# Mutating a nanobody against a Neisseria musculi protein

The target is a thioesterase-like superfamily protein from Neisseria musculi.

Target sequence: MTRIPIRNYHLDGYGHVNNARYLEFFEEARWNFFGQHRLLPLPEGIILVVARIDIRYLSAAREGQTLAVDTRVRAASERRVMLEQTARCAENGRAAAQAAVTLASVCAESGAAADLPFEFAALLSRQLYRQPAAQACADNKTI

Starting nanobody, numbered sequentially rather than by an antibody scheme: DVQLQASGGGSVQAGGSLRLSCVASQNISDIEVAGWYRQVPGSQRERVALIADILRLYAGSVEGRFTISRDNAKNSIYLQMNNLKPEDSAVYYCRALSSGSYWGQGTQVTVSS

Predicted complex (target, then binder):
Amino acid sequence: MTRIPIRNYHLDGYGHVNNARYLEFFEEARWNFFGQHRLLPLPEGIILVVARIDIRYLSAAREGQTLAVDTRVRAASERRVMLEQTARCAENGRAAAQAAVTLASVCAESGAAADLPFEFAALLSRQLYRQPAAQACADNKTI
Amino acid sequence: DVQLQASGGGSVQAGGSLRLSCVASQNISDIEVAGWYRQVPGSQRERVALIADILRLYAGSVEGRFTISRDNAKNSIYLQMNNLKPEDSAVYYCRALSSGSYWGQGTQVTVSS
């Protein structure tokens, strides 16, 4: 869970959090999530890069509110990790934005697609088990 | 160290099925990740499937046709291969991660059209 206090420099001309800021908030939350669960660095010169973000803007957020950003591993495939990220207003519980994020596994030197490292699968499987929609929220929020 | 014994290869016609088995010499509960790889002569080994707890990953070319599983009571890891195609012909190797990464010997799968 990453908490982001909303400041005036986050706002657009309508007094709402600018749409582009959510991409930055979700990125900060991904870094915190990977650090907290010791998912980085990947072995064998492999990195995860964002290949796709599908974002929905659900409600406005304003100065003085705090966004709580939750990050969950929803699925994985041979060369991809699929995350779900939700930014919620801590004060009223309303979802401000939600994103489906696809990370691609690539060789850092060549940029070519690469299989998720064999050793990384152990770490990744622990996040899937610990974060079914109901159970993972309880465990991760108390840290 | 883990010793792995792979078996179950053979010859089959296209559309047929085979089940590969990989028996571990040590308690399989100490294995964090297991997988199956295949190699065609002149090529590098490619990963076909892996299993880590509830996570199962498959190469795109086999997804929907192959199923990886494990049976802790039998200390074994399986690859069920259905709807086999000639391009599935290869030597198949199992792999396990515990204190290190270990490989079984290969088992030949040959699919005739």

All structures and effects on binding described here are computed predictions, not laboratory measurements.

## The binder's loops and the target helix

Q: The binder's Leu55 rests on target Ala121 and Ser125, and its Arg95 on target Phe118. What does L55I+R95M do?

A: It causes a large predicted loss, with no reliable bound pose. Altered branching at 55 or the missing charge at 95 could be responsible.

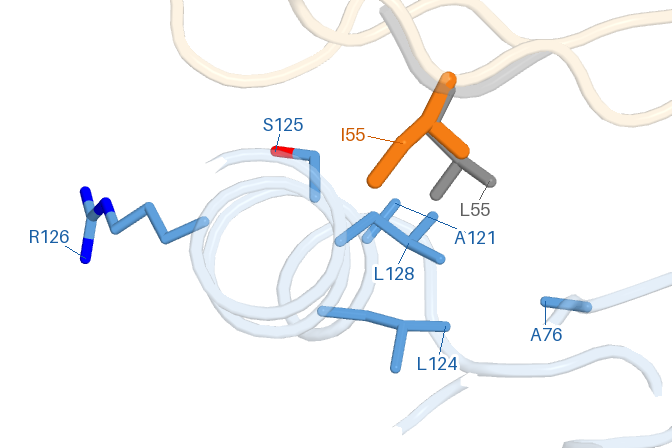
L55I is overlaid on the earlier pose near target Ala121 and Ser125, with the old side chain gray, the new orange and target residues blue. The close-ups each come from a single predicted structure, whose polar contacts are dashed; the discussion ignores those that don't recur across predictions.

Q: What about E32Q+R95A? Binder Glu32 touches target Ala122 and forms a salt bridge with Arg126, while binder Arg95 lies against Phe118.

A: Predicted binding is greatly reduced, and the binder's placement becomes uncertain. Glutamine cannot form a salt bridge and alanine offers little packing surface, so either mutation may contribute.

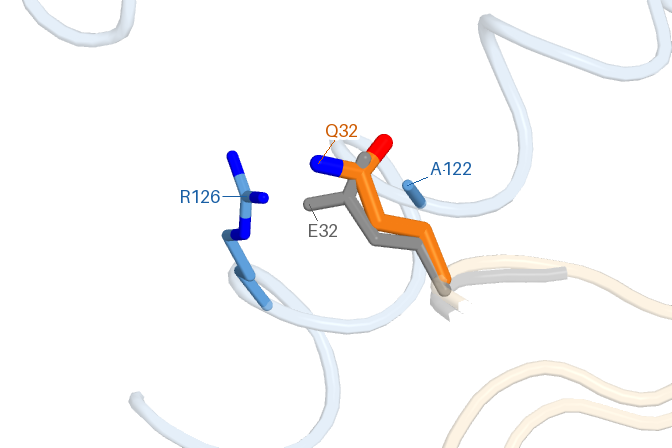
E32Q is overlaid on the earlier pose beside target Ala122 and Arg126.

Q: Binder Leu50 contacts target Phe118 and Ala121, and binder Leu57 contacts target Ala76 and Ser77. How does L50Q+L57P fare?

A: It ranks far lower, and no dependable complex emerges. Glutamine may suit the nonpolar patch poorly, and proline may distort the binder's backbone.

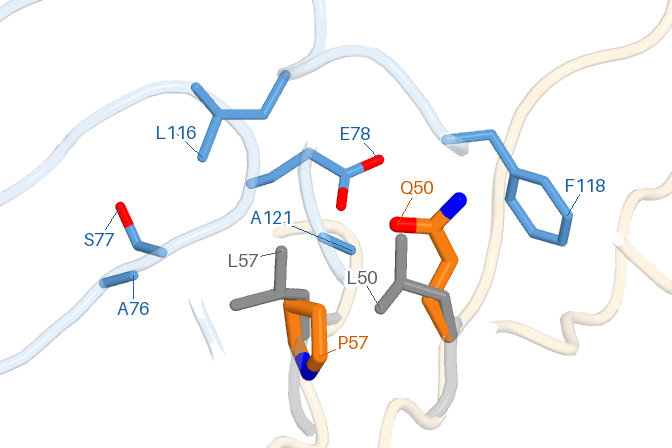
L50Q+L57P is laid onto the earlier pose near target Ala76, Ser77, Phe118 and Ala121.

Q: L55N+L97F replaces the leucine on target Ala121 and Ser125 and the one on target Phe118 and Glu119. What follows?

A: The predicted loss is large, and the new contacts cannot be trusted. Asparagine may be too polar for its site, or phenylalanine too bulky.

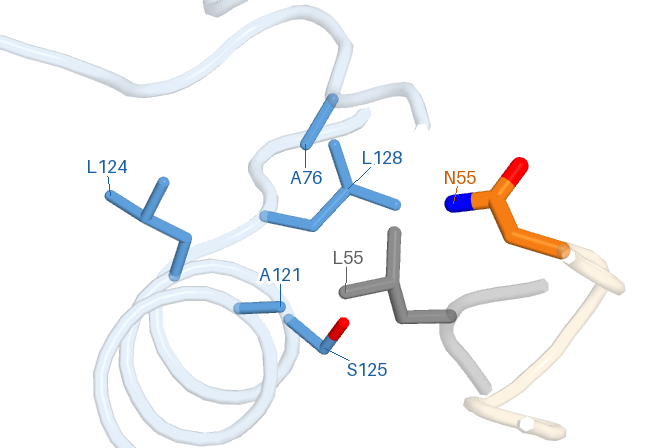
L55N is shown with target Ala76, Ala121 and Ser125.

Q: What happens with L50G+Y58F, given that binder Leu50 sits on target Phe118 and Ala121, while binder Tyr58 only grazes target Glu78?

A: The variant ranks much lower and lacks a clear pose. Losing a whole side chain at 50 seems costlier than losing a hydroxyl at 58, though the trial does not separate them.

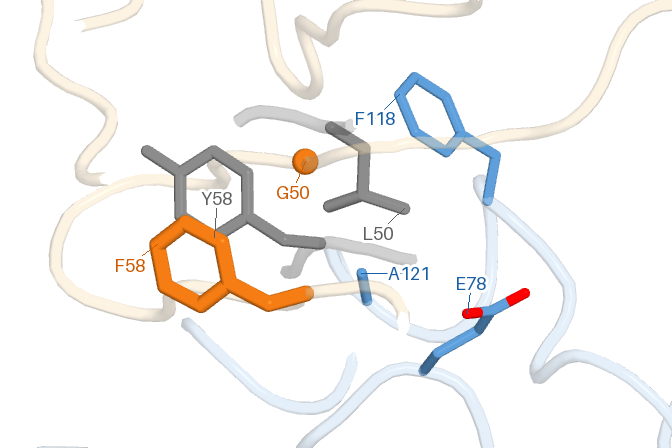
L50G+Y58F is shown with target Glu78, Phe118 and Ala121.

Q: Binder Ala52 meets target Ala121, Tyr58 brushes target Glu78, and Arg95 leans on target Phe118. How does A52E+Y58R+R95E compare?

A: Predicted binding is sharply reduced, with no convincing placement. Both glutamates would bring negative charge toward nonpolar surface near target Glu119, which is plausibly unfavorable.

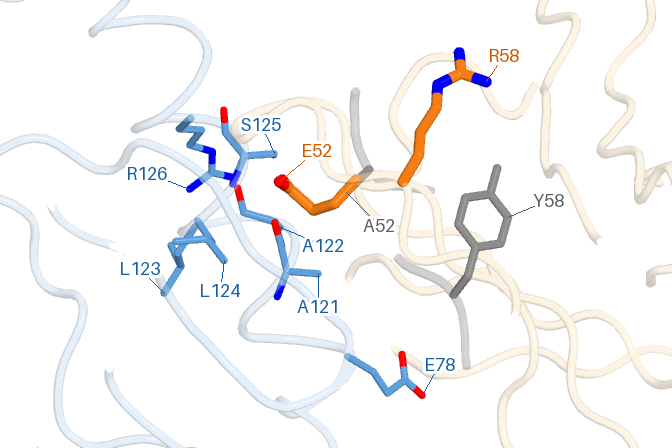
A52E+Y58R is overlaid on the earlier pose near target Glu78, Ala121 and Ser125.

Q: What does A52L+L55Y+R95M do to the binder, where Ala52 and Leu55 share target Ala121, Leu55 also reaches Ser125, and Arg95 meets Phe118?

A: It brings a large predicted loss and leaves the pose unresolved. The bigger side chains may crowd the helix, although Arg95 is also lost. The starting nanobody remains the best design so far.

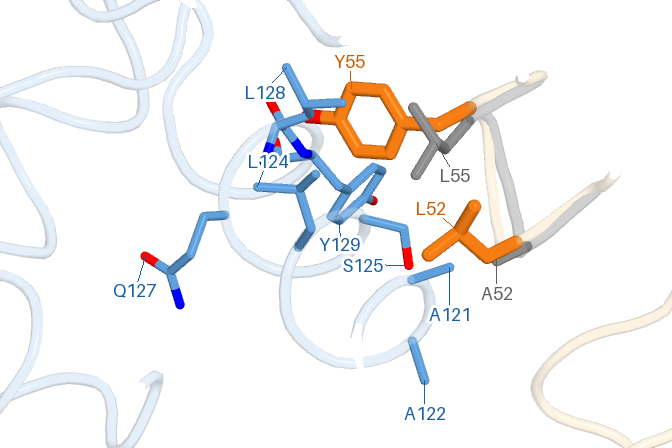
A52L+L55Y is laid onto the earlier pose beside target Ala121, Ser125 and Leu128.

Q: Binder Val33 touches target Phe118, Ala121 and Ala122, whereas binder Arg56 has no consistent partner. What comes of V33A+R56I?

A: Predicted binding is improved, and both mutations are carried forward. Ala33 keeps Phe118 and Ala122 but leaves Ala121, and Ile56 makes no steady contact. In this design, binder Arg95 also forms a salt bridge with target Glu119. A smaller residue at 33 may let the helix settle better, but the contacts do not show which mutation matters.

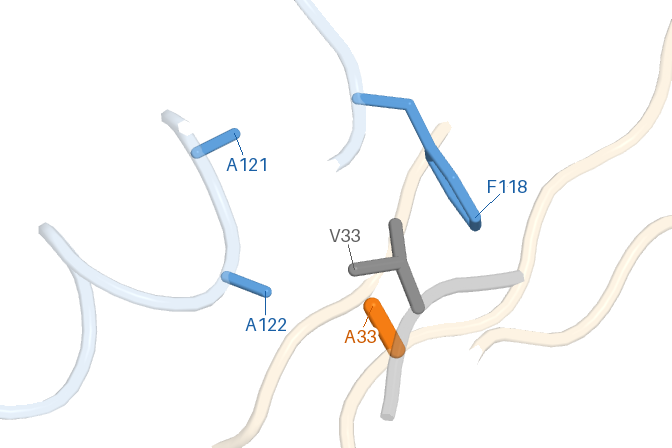
V33A is shown with target Phe118, Ala121 and Ala122.

Q: How does L50T+R95K fare? Both original residues lie against target Phe118, with Leu50 also touching Ala121 and Arg95 pairing with Glu119.

A: It ranks far below the best design so far. Thr50 and Lys95 still reach Phe118, but the Ala121 contact and the salt bridge disappear. Those losses apparently outweigh new contacts from binder Arg47 to target Asp115 and the Glu78 backbone, and from binder Ser101 to Glu119.

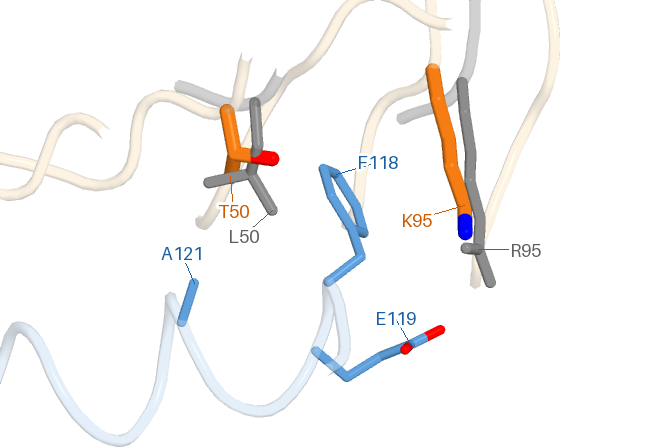
L50T+R95K is shown with target Phe118, Glu119 and Ala121.

## The helix with its neighboring strand and loops

Q: Binder Ile54 now rests on target Leu128, and Leu57 on target Ser77 and Glu78. What is the effect of I54W+L57M?

A: The result is a large predicted loss. Trp54 lies against target Arg130, Met57 adds target Ala76 and Leu116, and binder Leu55 trades Leu128 for Ala76. These broader contacts do not explain the loss.

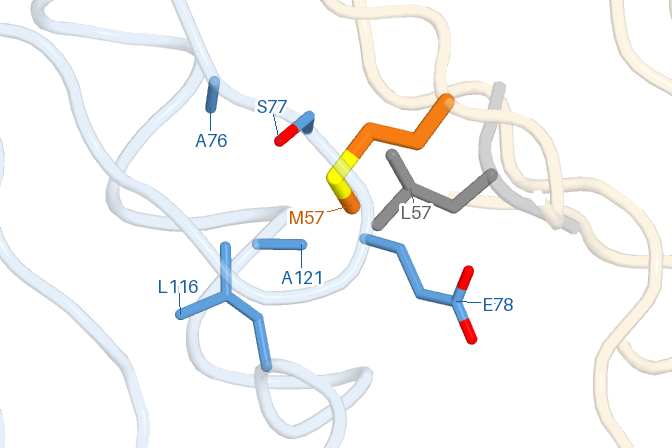
L57M is shown with target Ala76, Ser77, Glu78 and Leu116.

Q: L57I+S101N changes the same leucine, on target Ser77 and Glu78, and a serine that skims target Phe118 and Glu119. Where does it rank?

A: It ranks higher and becomes the best design so far. Ile57 keeps the leucine's partners and adds target Ala76, while Asn101 hydrogen-bonds to Glu119. Isoleucine's shape may suit the strand, or asparagine's longer reach may help. Met57 also reaches Ala76, so that contact alone is no guarantee.

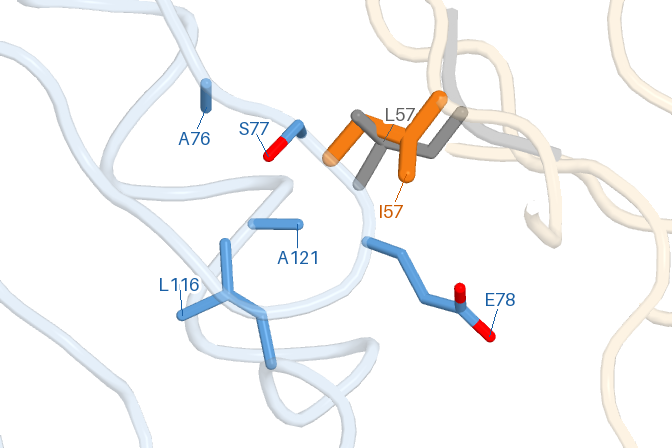
L57I is shown with target Ala76, Ser77 and Glu78.

Q: Binder Glu32 pairs with target Arg126, and binder Arg95 pairs with Glu119 while covering Phe118. What does E32K+R95Y do?

A: Predicted binding is greatly reduced, with no trustworthy pose. Lysine probably repels Arg126, and tyrosine cannot replace the salt bridge to Glu119.

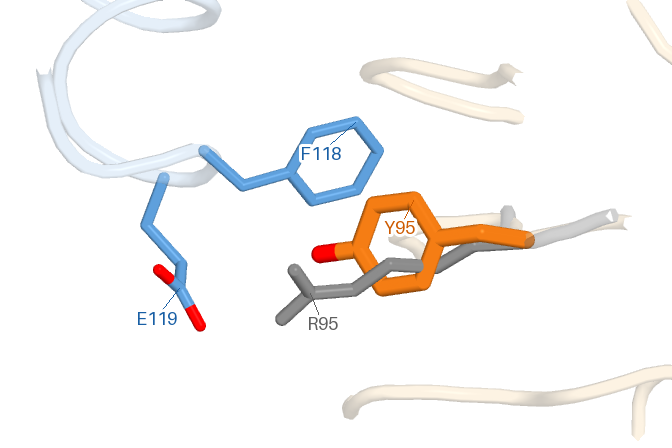
R95Y is overlaid on the earlier pose beside target Phe118 and Glu119.

Q: What about L50A+L97Q+N101R? Binder Leu50 contacts target Phe118 and Ala121, Leu97 contacts Phe118 and Glu119, and Asn101 hydrogen-bonds to Glu119.

A: This variant ranks far lower and cannot be placed with confidence. Removing both leucines likely strips nonpolar cover from Phe118, whatever attraction arginine might offer Glu119.

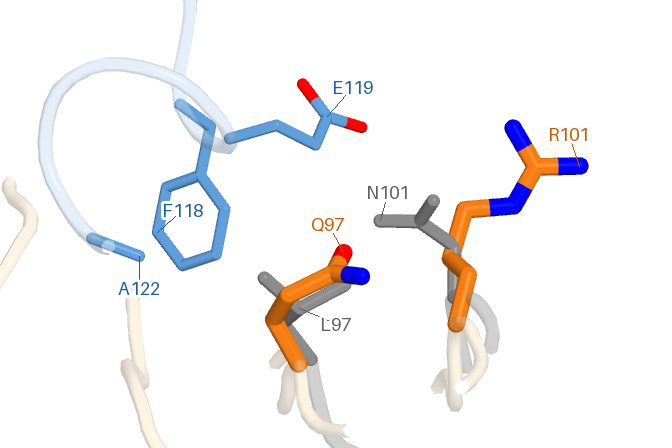
L97Q+N101R is shown with target Phe118, Glu119 and Ala122.

Q: Binder Asp53 forms a salt bridge with target Arg130, Ile54 touches target Leu128 and Arg130, and binder Ser99 has no lasting contact. How does D53G+I54D+S99G compare?

A: It gives a predicted gain, and all three mutations are kept. Asp54 takes over the salt bridge, Gly53 just brushes target Ser125, and Gly99 has no steady partner. Position 54 may present the charge at a better angle, or the glycines may relax their loops.

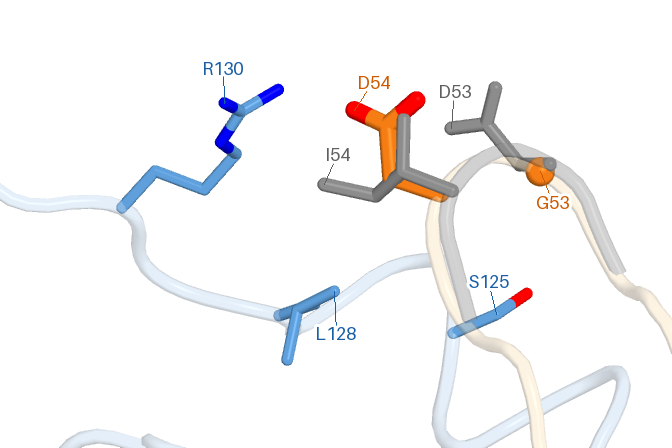
D53G+I54D is shown with target Ser125, Leu128 and Arg130.

Q: Binder Ala33 sits on target Phe118, Ala34 grazes it, and Ala52 lightly touches target Ala121, Ala122 and Ser125. What follows from A33D+A34T+A52F?

A: A large predicted loss follows, leaving the binding geometry uncertain. Aspartate may bury a charge against Phe118, and phenylalanine may collide with the helix.

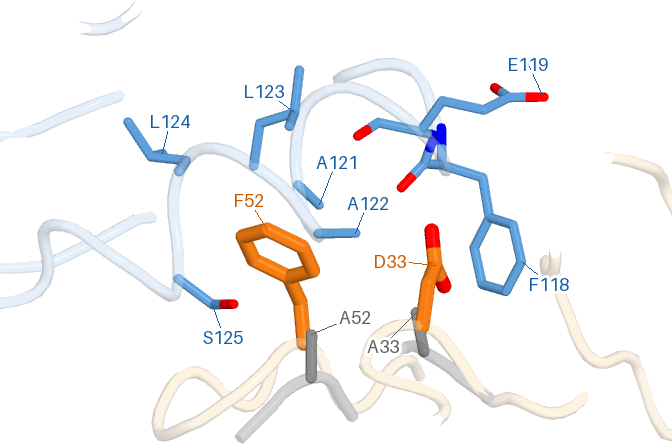
A33D+A52F is laid onto the earlier pose near target Phe118, Ala121, Ala122 and Ser125.

Q: What does A52L+A96I+N101D do? Binder Ala52 skims target Ala121, Ala122 and Ser125, Ala96 scarcely reaches Phe118, and Asn101 hydrogen-bonds to Glu119.

A: Predicted binding is much reduced, and no reliable complex appears. Added bulk may disturb the fit, and aspartate would likely repel Glu119.

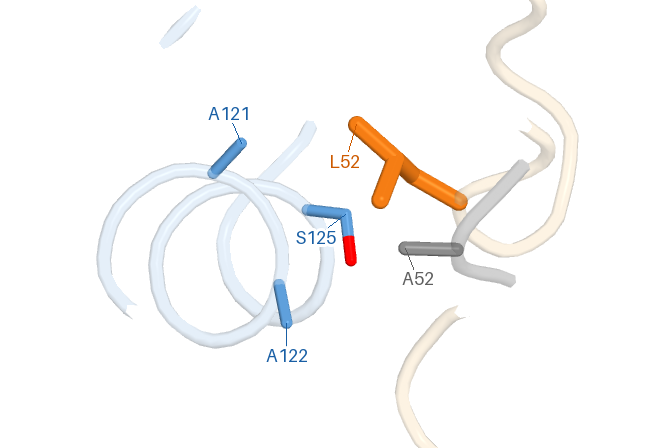
A52L is shown with target Ala121, Ala122 and Ser125.

## The whole interface

The best design overall carries V33A+D53G+I54D+R56I+L57I+S99G+S101N. It ranks far higher than the start, and its interface is confidently predicted.

Final sequence: DVQLQASGGGSVQAGGSLRLSCVASQNISDIEAAGWYRQVPGSQRERVALIAGDLIIYAGSVEGRFTISRDNAKNSIYLQMNNLKPEDSAVYYCRALSGGNYWGQGTQVTVSS

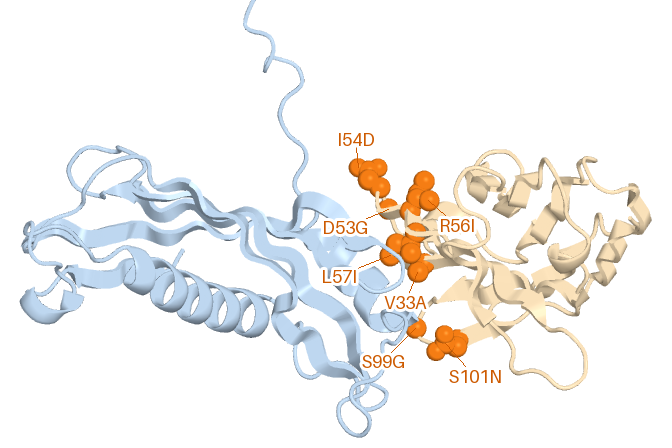
The final complex has the target in pale blue, the binder in pale orange and side chains that differ from the start as orange spheres.

The predictions favor nonpolar cover for target Phe118 and Ala121, supplied by binder Ala33, Leu50, Leu55 and Leu97, with a small alanine at 52. Binder Arg95 both lies on Phe118 and pairs with target Glu119, which also accepts a hydrogen bond from binder Asn101.

At the edges, they favor binder Ile57 along target Ala76 to Glu78, and an aspartate at 54 facing target Arg130. Binder Glu32, which pairs with target Arg126 in earlier designs, is retained. From the framework, Arg47 hydrogen-bonds to the backbone of target Leu116, and the Gly60 backbone to Glu78.

Because every trial combines mutations, advice on single positions is inference. The predictions disfavor designs that enlarge position 52, shrink Leu50 or make it polar, or replace Leu55, Leu97 or Arg95, even with lysine at 95. They also suggest keeping acidic side chains away from target Phe118 and Glu119.